An arginine on one of the target's helices lay against the binder, its charge met by aspartates and its long side chain flanked by phenylalanine and leucine. It belonged to a Clostridium protein of the polyketide cyclase / dehydrase and lipid transport family, and the sequence used may represent a single domain.

Target sequence: MSFKNSVEVNYPVEEVFKVFMRAAKRDFPKFDDKNPIGASVTKKGGTYAGKSVDMNVEVTDYKKNELYQITSVRNKLSFVSTYRFKKIDDNKCLFTLEESDSTAGIFKGINSMLQNLLFKSRIKKRFAFLVSGLEAEMKNYREMIEKNSKKS

The binder was a helical minibinder of 79 residues.

Starting sequence: SDAISDSEKAYLIFHSAQEFTPKVPIAYQEAEENGESIKKVDEAFDKFLELMERLKNAKTKKEAREIQAEVRAVRASLN

Co-folded model of the target and the binder:
């Protein structure tokens, strides 16, 4: 089962990717911009029944200006987040988040039509917040560039 | 001053949304495997979305830190 959400972002794809990755790579202690595949971090889980269950997050696919994928694994369950960036024109990018389990049936707990619709709605709202953050960062990036070009 | 910049706030929203993404599907599967109700997972997701709206509207670093502490508690509740 997978969920896919897309939005047009009114900035060049190279700038969108740069701004996105500037934020995303901060999660990784060591991130090689030339070869980020395999970069990983272990995130501490909370306590459940007196034990801590960690989650490992790894960059599993990457292509500059096109693709960034992370895979999260906890307790043999895995979840794949795939970020895609597609050029629409010189000033517009299609930004896509695809979210899927790499383990068959991970979404079994969502077993009614109403539960599925409510879950999709929650995912779409979360995507809207992600996009809101990205667009605010794009505005700040553009303001910085425009300020620097006035000084030249 | 204690004012939070748009750039700092944008990063926190982006990062929180990314970090929360894998917790929810894994939590649904764990609840089903353990024979537990998924209502707790639904409530945690709804609380997370409320916190993101509050973070979007935050005006101070103190407000943002308090909201981030609540986000961490929500993530911890999913284990």
């Amino acid at each position: 089962m997978s969920f896919k959400n897309s939005v047009e972002v009114n900035y060049p794809v190279e700038e969108v990717f740069k701004v996105f990755m500037r934020a995303a790579k901060r999660d990784f202690p060591k991130f090689d911009d030339k070869n980020p595949i395999g970069a990983s971090v272990t995130k501490k889980g909370g306590t459940y029944a007196g034990k801590s269950v960690d989650m490992n997050v790894e960059v599993t696919d990457y292509k500059k200006n096109e693709l960034y994928q992370i895979t999260s694994v906890r307790n043999k369950l895995s979840f794949v987040s795939t970020y895609r960036f597609k050029k629409i024109d010189d000033n517009k990018c299609l930004f896509t988040l695809e979210e899927s389990d790499s383990t068959a049936g991970i979404f079994k707990g969502i077993n009614s039509m109403l539960q599925n619709l409510l879950f999709k709605s929650r995912i779409k709202k979360r995507f809207a917040f992600l996009v809101s953050g990205l667009e605010a960062e794009m505005k700040n990036y553009r303001e910085m560039i425009e300020k620097n070009s006035k000084k030249s | 001053s204690d004012a939070i910049s748009d750039s700092e706030k944008a990063y926190l929203i982006f990062h929180s949304a990314q970090e929360f993404t894998p917790k929810v599907p894994i939590a649904y599967q764990e609840a089903e495997e353990n024979g537990e109700s998924i209502k707790k997972v639904d409530e945690a997701f709804d609380k997370f979305l409320e916190l993101m709206e509050r973070l979007k509207n935050a005006k101070t670093k103190k407000e943002a830190r308090e909201i981030q502490a609540e986000v961490r508690a929500v993530r911890a509740s999913l284990n």

The binder's first helix ran across helices and strands of the target, while its second faced that arginine, R122, and its neighbors. All structures and effects on binding described here were computed, and none was measured in a laboratory. Each trial made one mutation in the best design so far, called the reference.

Trial 1 made E30->W in the binder's first helix, where the glutamate formed a salt bridge with target R74. The mutation was predicted to be neutral and was not kept. Tryptophan lay against target Y48, V53 and R74, so new packing may have made up for the lost charge pair.

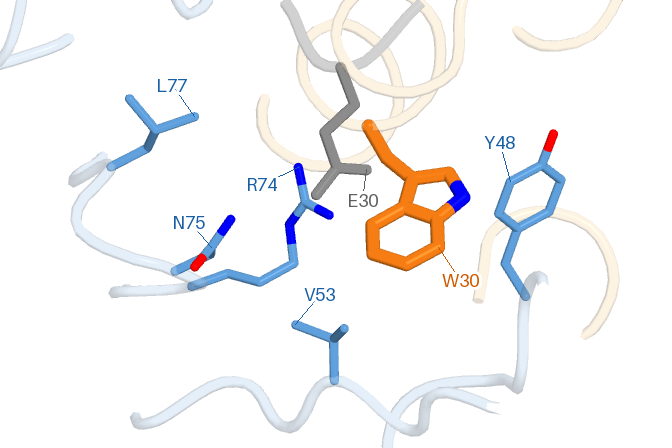
E30->W, with the old side chain in gray, the new one in orange, and target residues including Y48, V53 and R74 in blue. Here and below, any dashes link polar atoms that lie close in one sampled model; a bond that most other predictions lack is treated as absent in the text.

In trial 2, Y11->K replaced a first-helix tyrosine that rested on target A23 and R26. The modelled interaction was about as strong as before, and the reference stood. Lysine lay against target E137, and binder F14 gained packing, perhaps offsetting polar contacts lost by binder S7, H15 and E19.

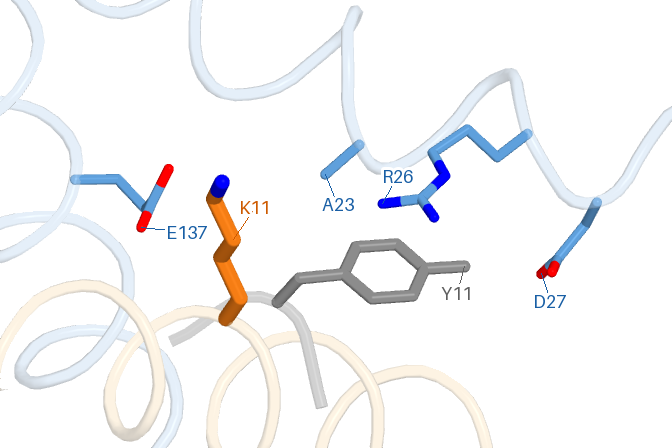
Y11->K beside target A23, R26, D27 and E137.

Binder T21, in the middle of the first helix, touched target F79 and E99 and hydrogen-bonded to target R126. Trial 3, T21->V, was computed to make little difference, so threonine stayed. Valine met target L97, E99 and R126, and its backbone hydrogen-bonded to that arginine, suggesting that the hydroxyl was dispensable.

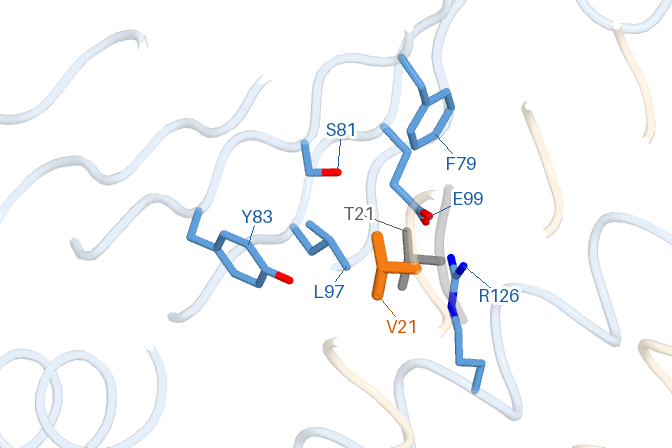
T21->V among target F79, L97, E99 and R126.

Trial 4 introduced A17->V one turn earlier, where alanine touched target R126 and L130. This was predicted to improve binding, and the variant became the reference. Valine had the same partners, so the contacts alone did not explain the gain. Its extra methyl groups may have fitted more snugly between the leucine and the aliphatic part of the arginine.

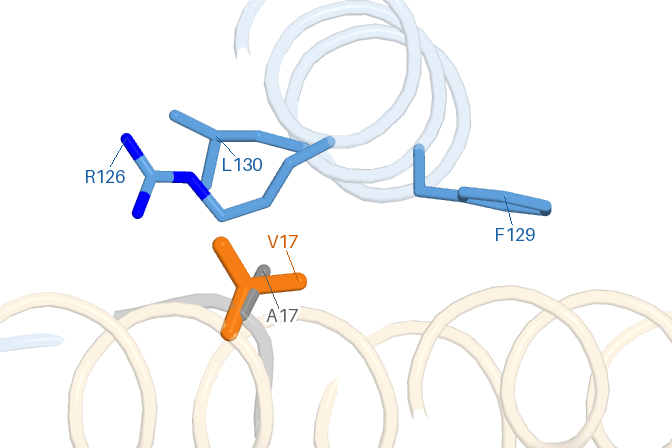
A17->V facing target R126, F129 and L130.

On the binder's second helix, D42 lay against target R122 and formed a salt bridge with it. Trial 5 made D42->G, which was predicted to be neutral and was set aside. Glycine hardly reached the arginine, but binder Y28 gained a hydrogen bond to it, a possible compensation.

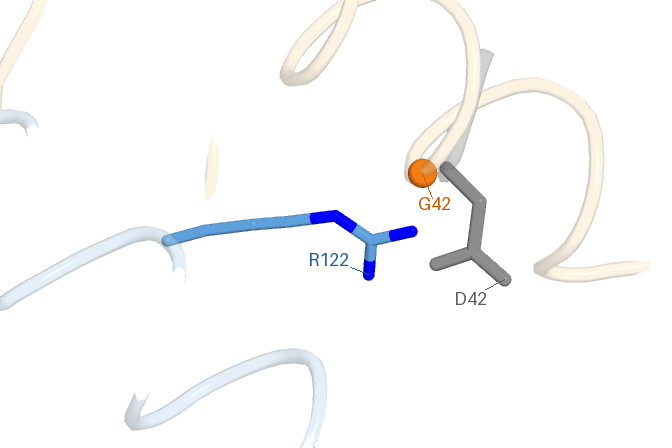
D42->G next to target R122.

Trial 6 applied Y11->E to the binder tyrosine resting on target A23 and R26. Predicted binding scarcely changed, and tyrosine was retained. Glutamate formed a salt bridge with target R26 but also approached the negative charge of target E137, so attraction and repulsion may have cancelled.

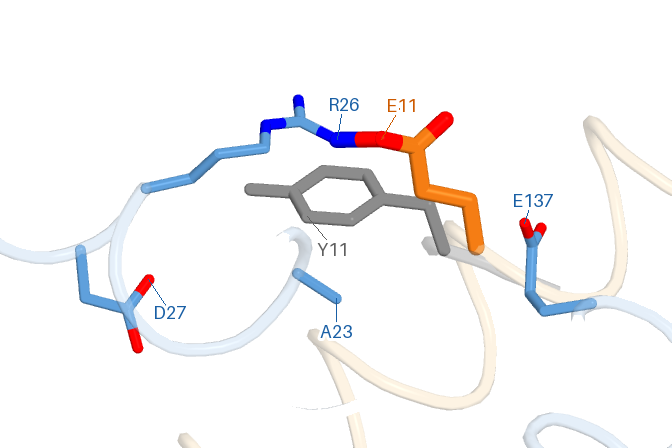
Y11->E with target A23, R26, D27 and E137.

In trial 7, E33->G removed a first-helix side chain that only grazed target L77. The modelled interaction held steady, leaving the reference unchanged. Glycine made no consistent contact with the target, and there had probably been little to lose at this position.

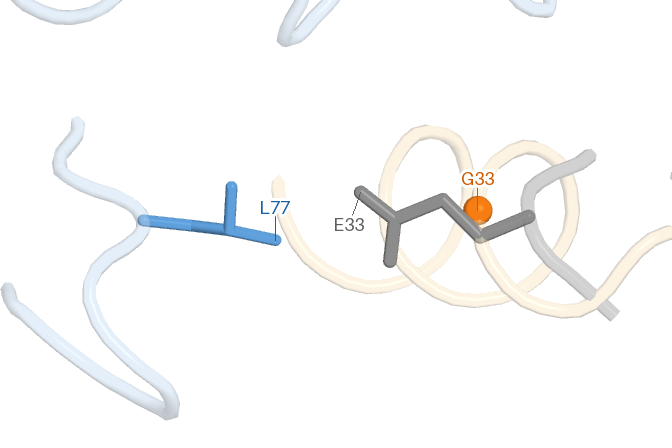
E33->G near target L77.

Trial 8 made N79->M at the binder's C terminus, where asparagine touched target Y48 and used its backbone to hydrogen-bond with target G46 and R74. The computed effect was neutral, and the mutation was dropped. Methionine packed against target G45 and R74 without those hydrogen bonds, apparently an even exchange.

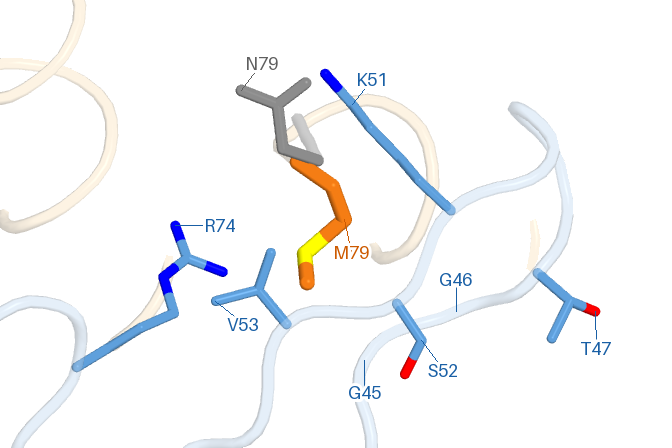
N79->M alongside target G45, G46 and R74.

Binder E19, on the first helix, packed against target K43 and paired with its charge. Trial 9 shortened it through E19->D, which was predicted neither to improve nor to impair binding and was not adopted. Aspartate sat near the like charge of target D27 but preserved the salt bridge, which may explain the similar result.

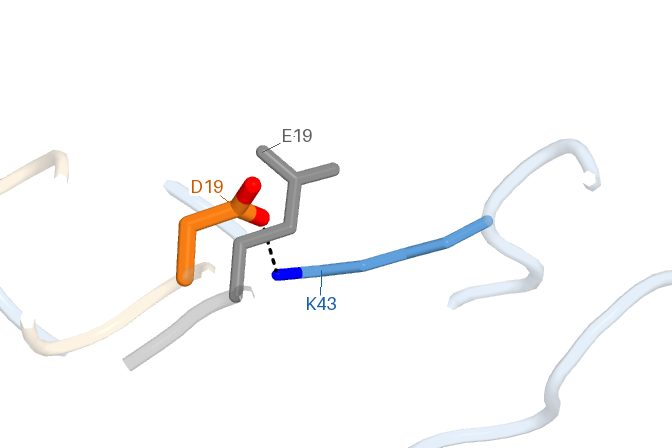
E19->D opposite target K43.

Trial 10 introduced D46->W in the second helix, replacing the other binder aspartate that touched target R122 and formed a salt bridge with it. The mutation was predicted to be strongly deleterious and was rejected. Tryptophan still touched the arginine but could not pair with its charge, and binder D42 lost its packing there. The missing charge, the added bulk or both could have been responsible.

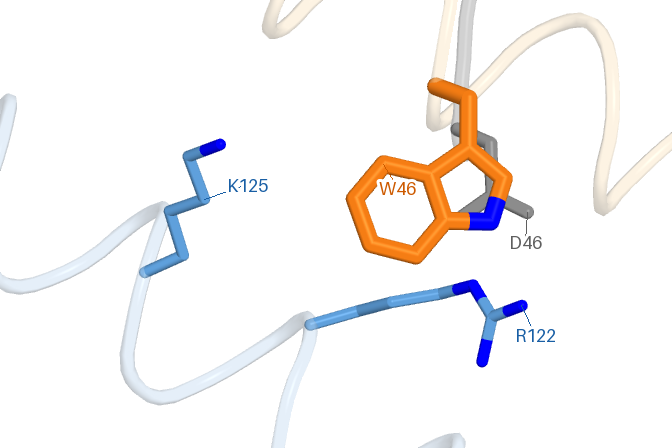
D46->W beside target R122 and K125.

In trial 11, E19->Q took the charge off the binder glutamate paired with target K43. This was computed to be neutral, and glutamate stayed. Glutamine only brushed target D27 and K43, implying that the salt bridge had offered little net benefit. Such pairs often do little when water competes for both partners.

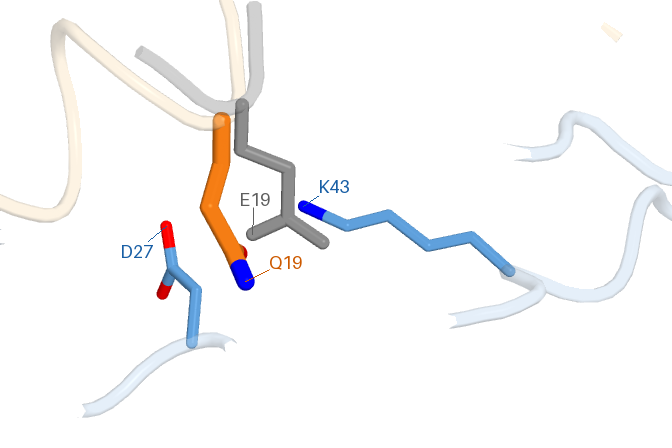
E19->Q near target D27 and K43.

Binder F45 projected from the second helix against target F119, R122 and I123. With F45->L in trial 12, the modelled interaction became much weaker, so phenylalanine was kept. Of those partners, leucine retained only R122. Although hydrophobic, it apparently lacked the reach and broad face needed to cover this patch.

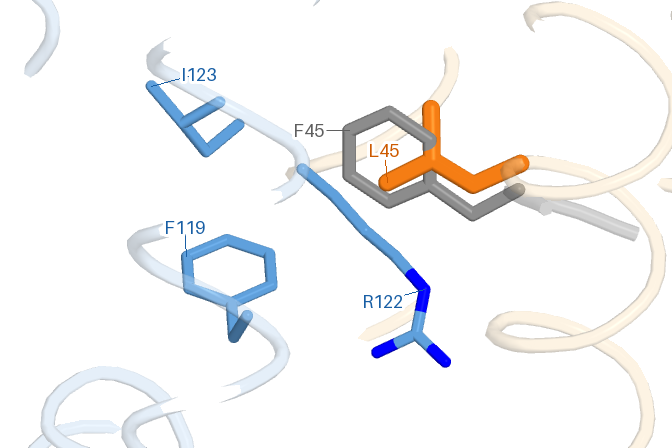
F45->L facing target F119, R122 and I123.

Trial 13 made E30->Y. In the reference, this binder glutamate had a salt bridge to target R74 and a hydrogen bond to target N75. The mutation was predicted to be neutral and was not carried forward. Tyrosine gave up both contacts and rested on target Y48; as with tryptophan, aromatic packing seemed an adequate substitute.

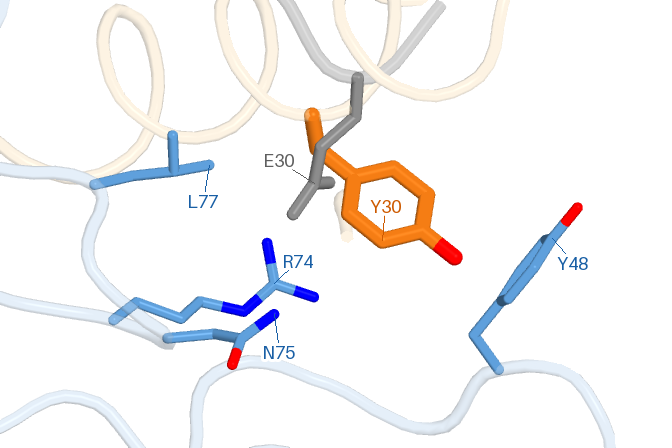
E30->Y among target Y48, R74, N75 and L77.

In trial 14, F45->Y added a hydroxyl to the binder ring that lay against target F119, R122 and I123. It was computed to be unfavorable and was discarded. Tyrosine packed against target F119, R122 and R126, with hydrogen bonds to R126 and the backbone of I123. Those bonds may not have repaid the cost of taking a hydroxyl out of water and fitting it into a largely nonpolar patch.

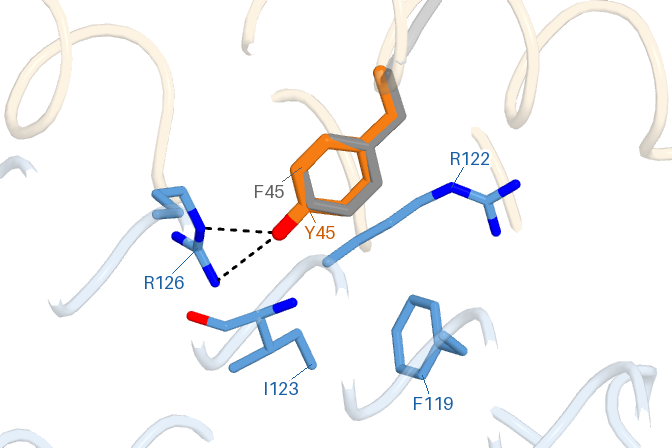
F45->Y with target F119, R122, I123 and R126.

Trial 15, H15->K, replaced a first-helix histidine that hydrogen-bonded to target D27. Modelled binding remained about the same, as did the choice of reference. Lysine found no lasting partner despite its complementary charge, which suggested that the histidine's hydrogen bond had mattered little.

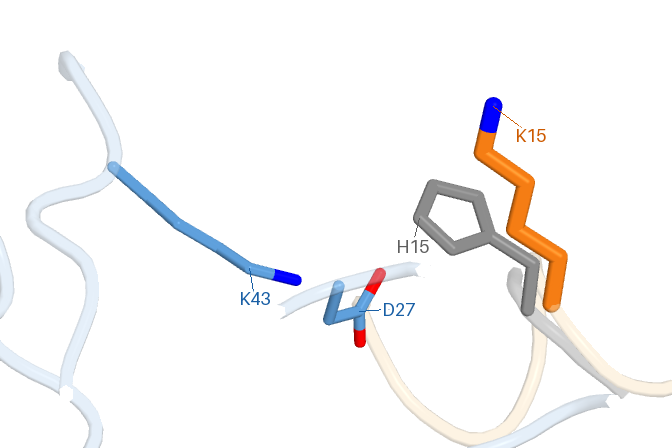
H15->K near target D27 and K43.

Trial 16 made Q29->I late in the first helix, where glutamine had touched target L77 and I106. The mutation was predicted to be neutral and was left behind. Isoleucine met target L77 and I110, while packing was gained at binder F14 and Q18 and lost at binder T21 and P25. These shifts seemed to balance.

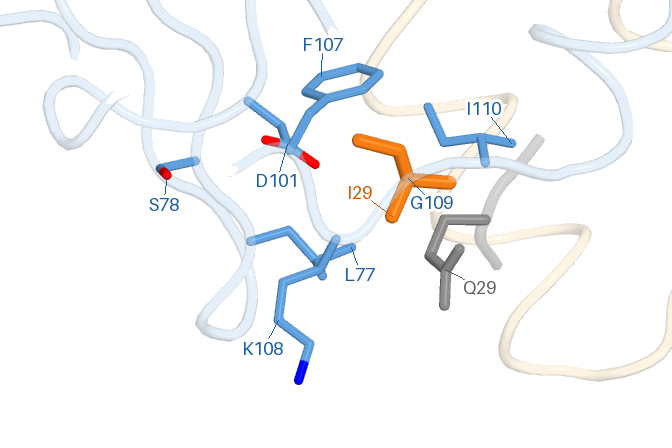
Q29->I beside target L77, F107 and I110.

Binder Q18, on the first helix, made only glancing contact with target F20, A24 and Y83. Trial 17 lengthened it through Q18->R, which was predicted to be beneficial and joined V17 in the reference. Arginine packed against target A24 and formed a salt bridge with target D27. Its long stem and charged tip probably allowed it to serve both the nonpolar surface and the acid.

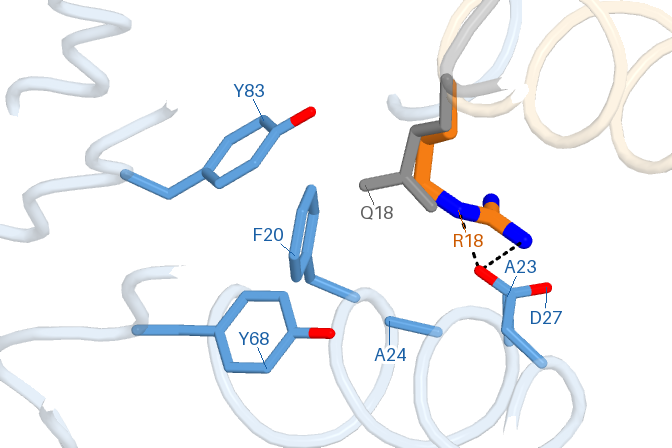
Q18->R among target F20, A24, D27 and Y83.

In trial 18, K23->D reversed the charge of a first-helix lysine that lay on target M55, close to the positive target R74. The computed effect was negligible, and lysine remained. Aspartate scarcely reached either residue, so any relief from repulsion may have been offset by lost packing.

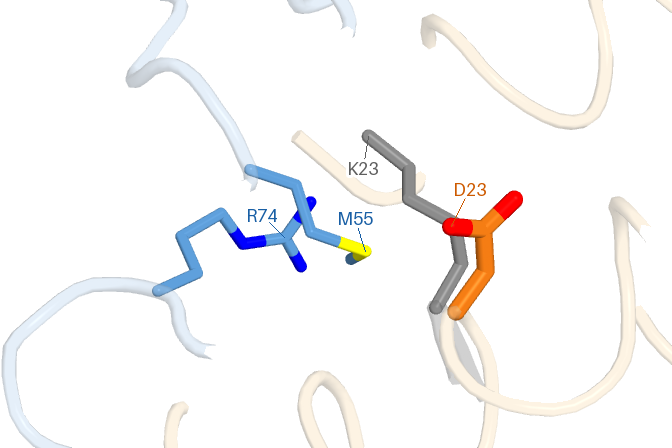
K23->D next to target M55 and R74.

Trial 19 introduced P25->N within the first helix, where proline rested on target F79. The modelled interaction became stronger, and the variant became the reference. Asparagine kept that contact and added a hydrogen bond to target D101. Binder Q29 also gained contacts with target D101 and the backbone of target S78, although binder P22 lost its packing on target F79. The new polar contacts probably helped, as may the removal of a proline, which cannot donate a backbone hydrogen bond within a helix.

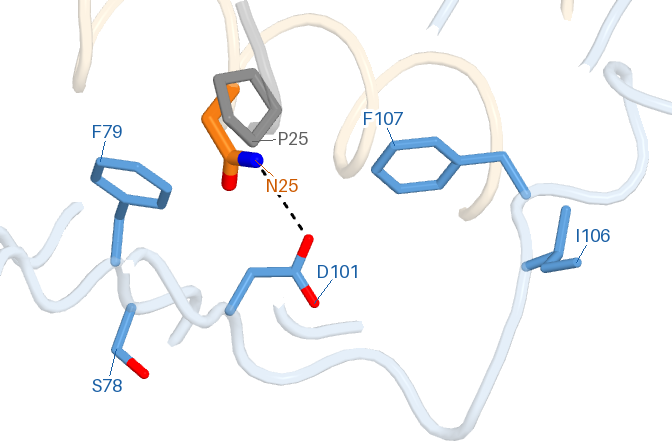
P25->N facing target S78, F79 and D101.

The best design overall combined A17->V, Q18->R and P25->N. It was predicted to bind far better than the starting design, and its interface was modelled with confidence.

Final sequence: SDAISDSEKAYLIFHSVREFTPKVNIAYQEAEENGESIKKVDEAFDKFLELMERLKNAKTKKEAREIQAEVRAVRASLN

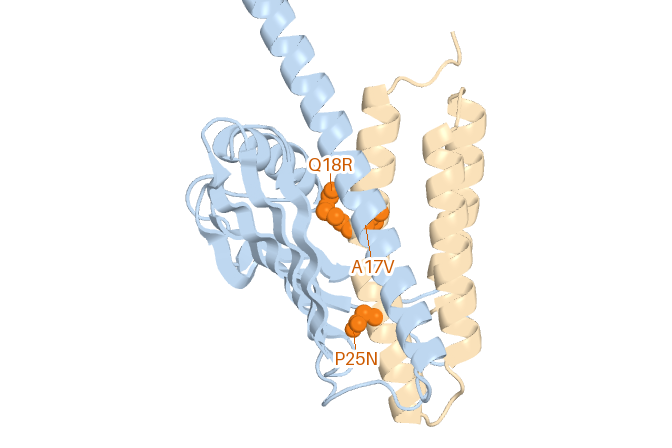
The final complex, with the target in pale blue, the binder in pale orange and side chains that differ from the start as orange spheres.

Against this target, the predictions favored a first helix with a small branched hydrophobic residue at position 17, where valine met target R126, F129 and L130. They favored a long positive side chain at 18, where arginine reached target D27, and a hydrogen-bonding residue at 25, where asparagine engaged target D101 beside F79. Binder F14 also lay in a hydrophobic patch around target F20 and L130, although its importance was not tested. On the second helix, the predictions favored phenylalanine at 45, against target R122 and I123, and aspartate at 46, paired with the same arginine.

Binder positions 11, 15, 19, 21, 23, 29, 30, 33, 42 and 79 tolerated the mutations tried with little predicted effect, even where a salt bridge disappeared, so a visible contact was no guarantee of importance. The predictions argued against leucine or tyrosine in place of the plain aromatic ring at binder position 45, and against a bulky, uncharged tryptophan in place of the acid at 46.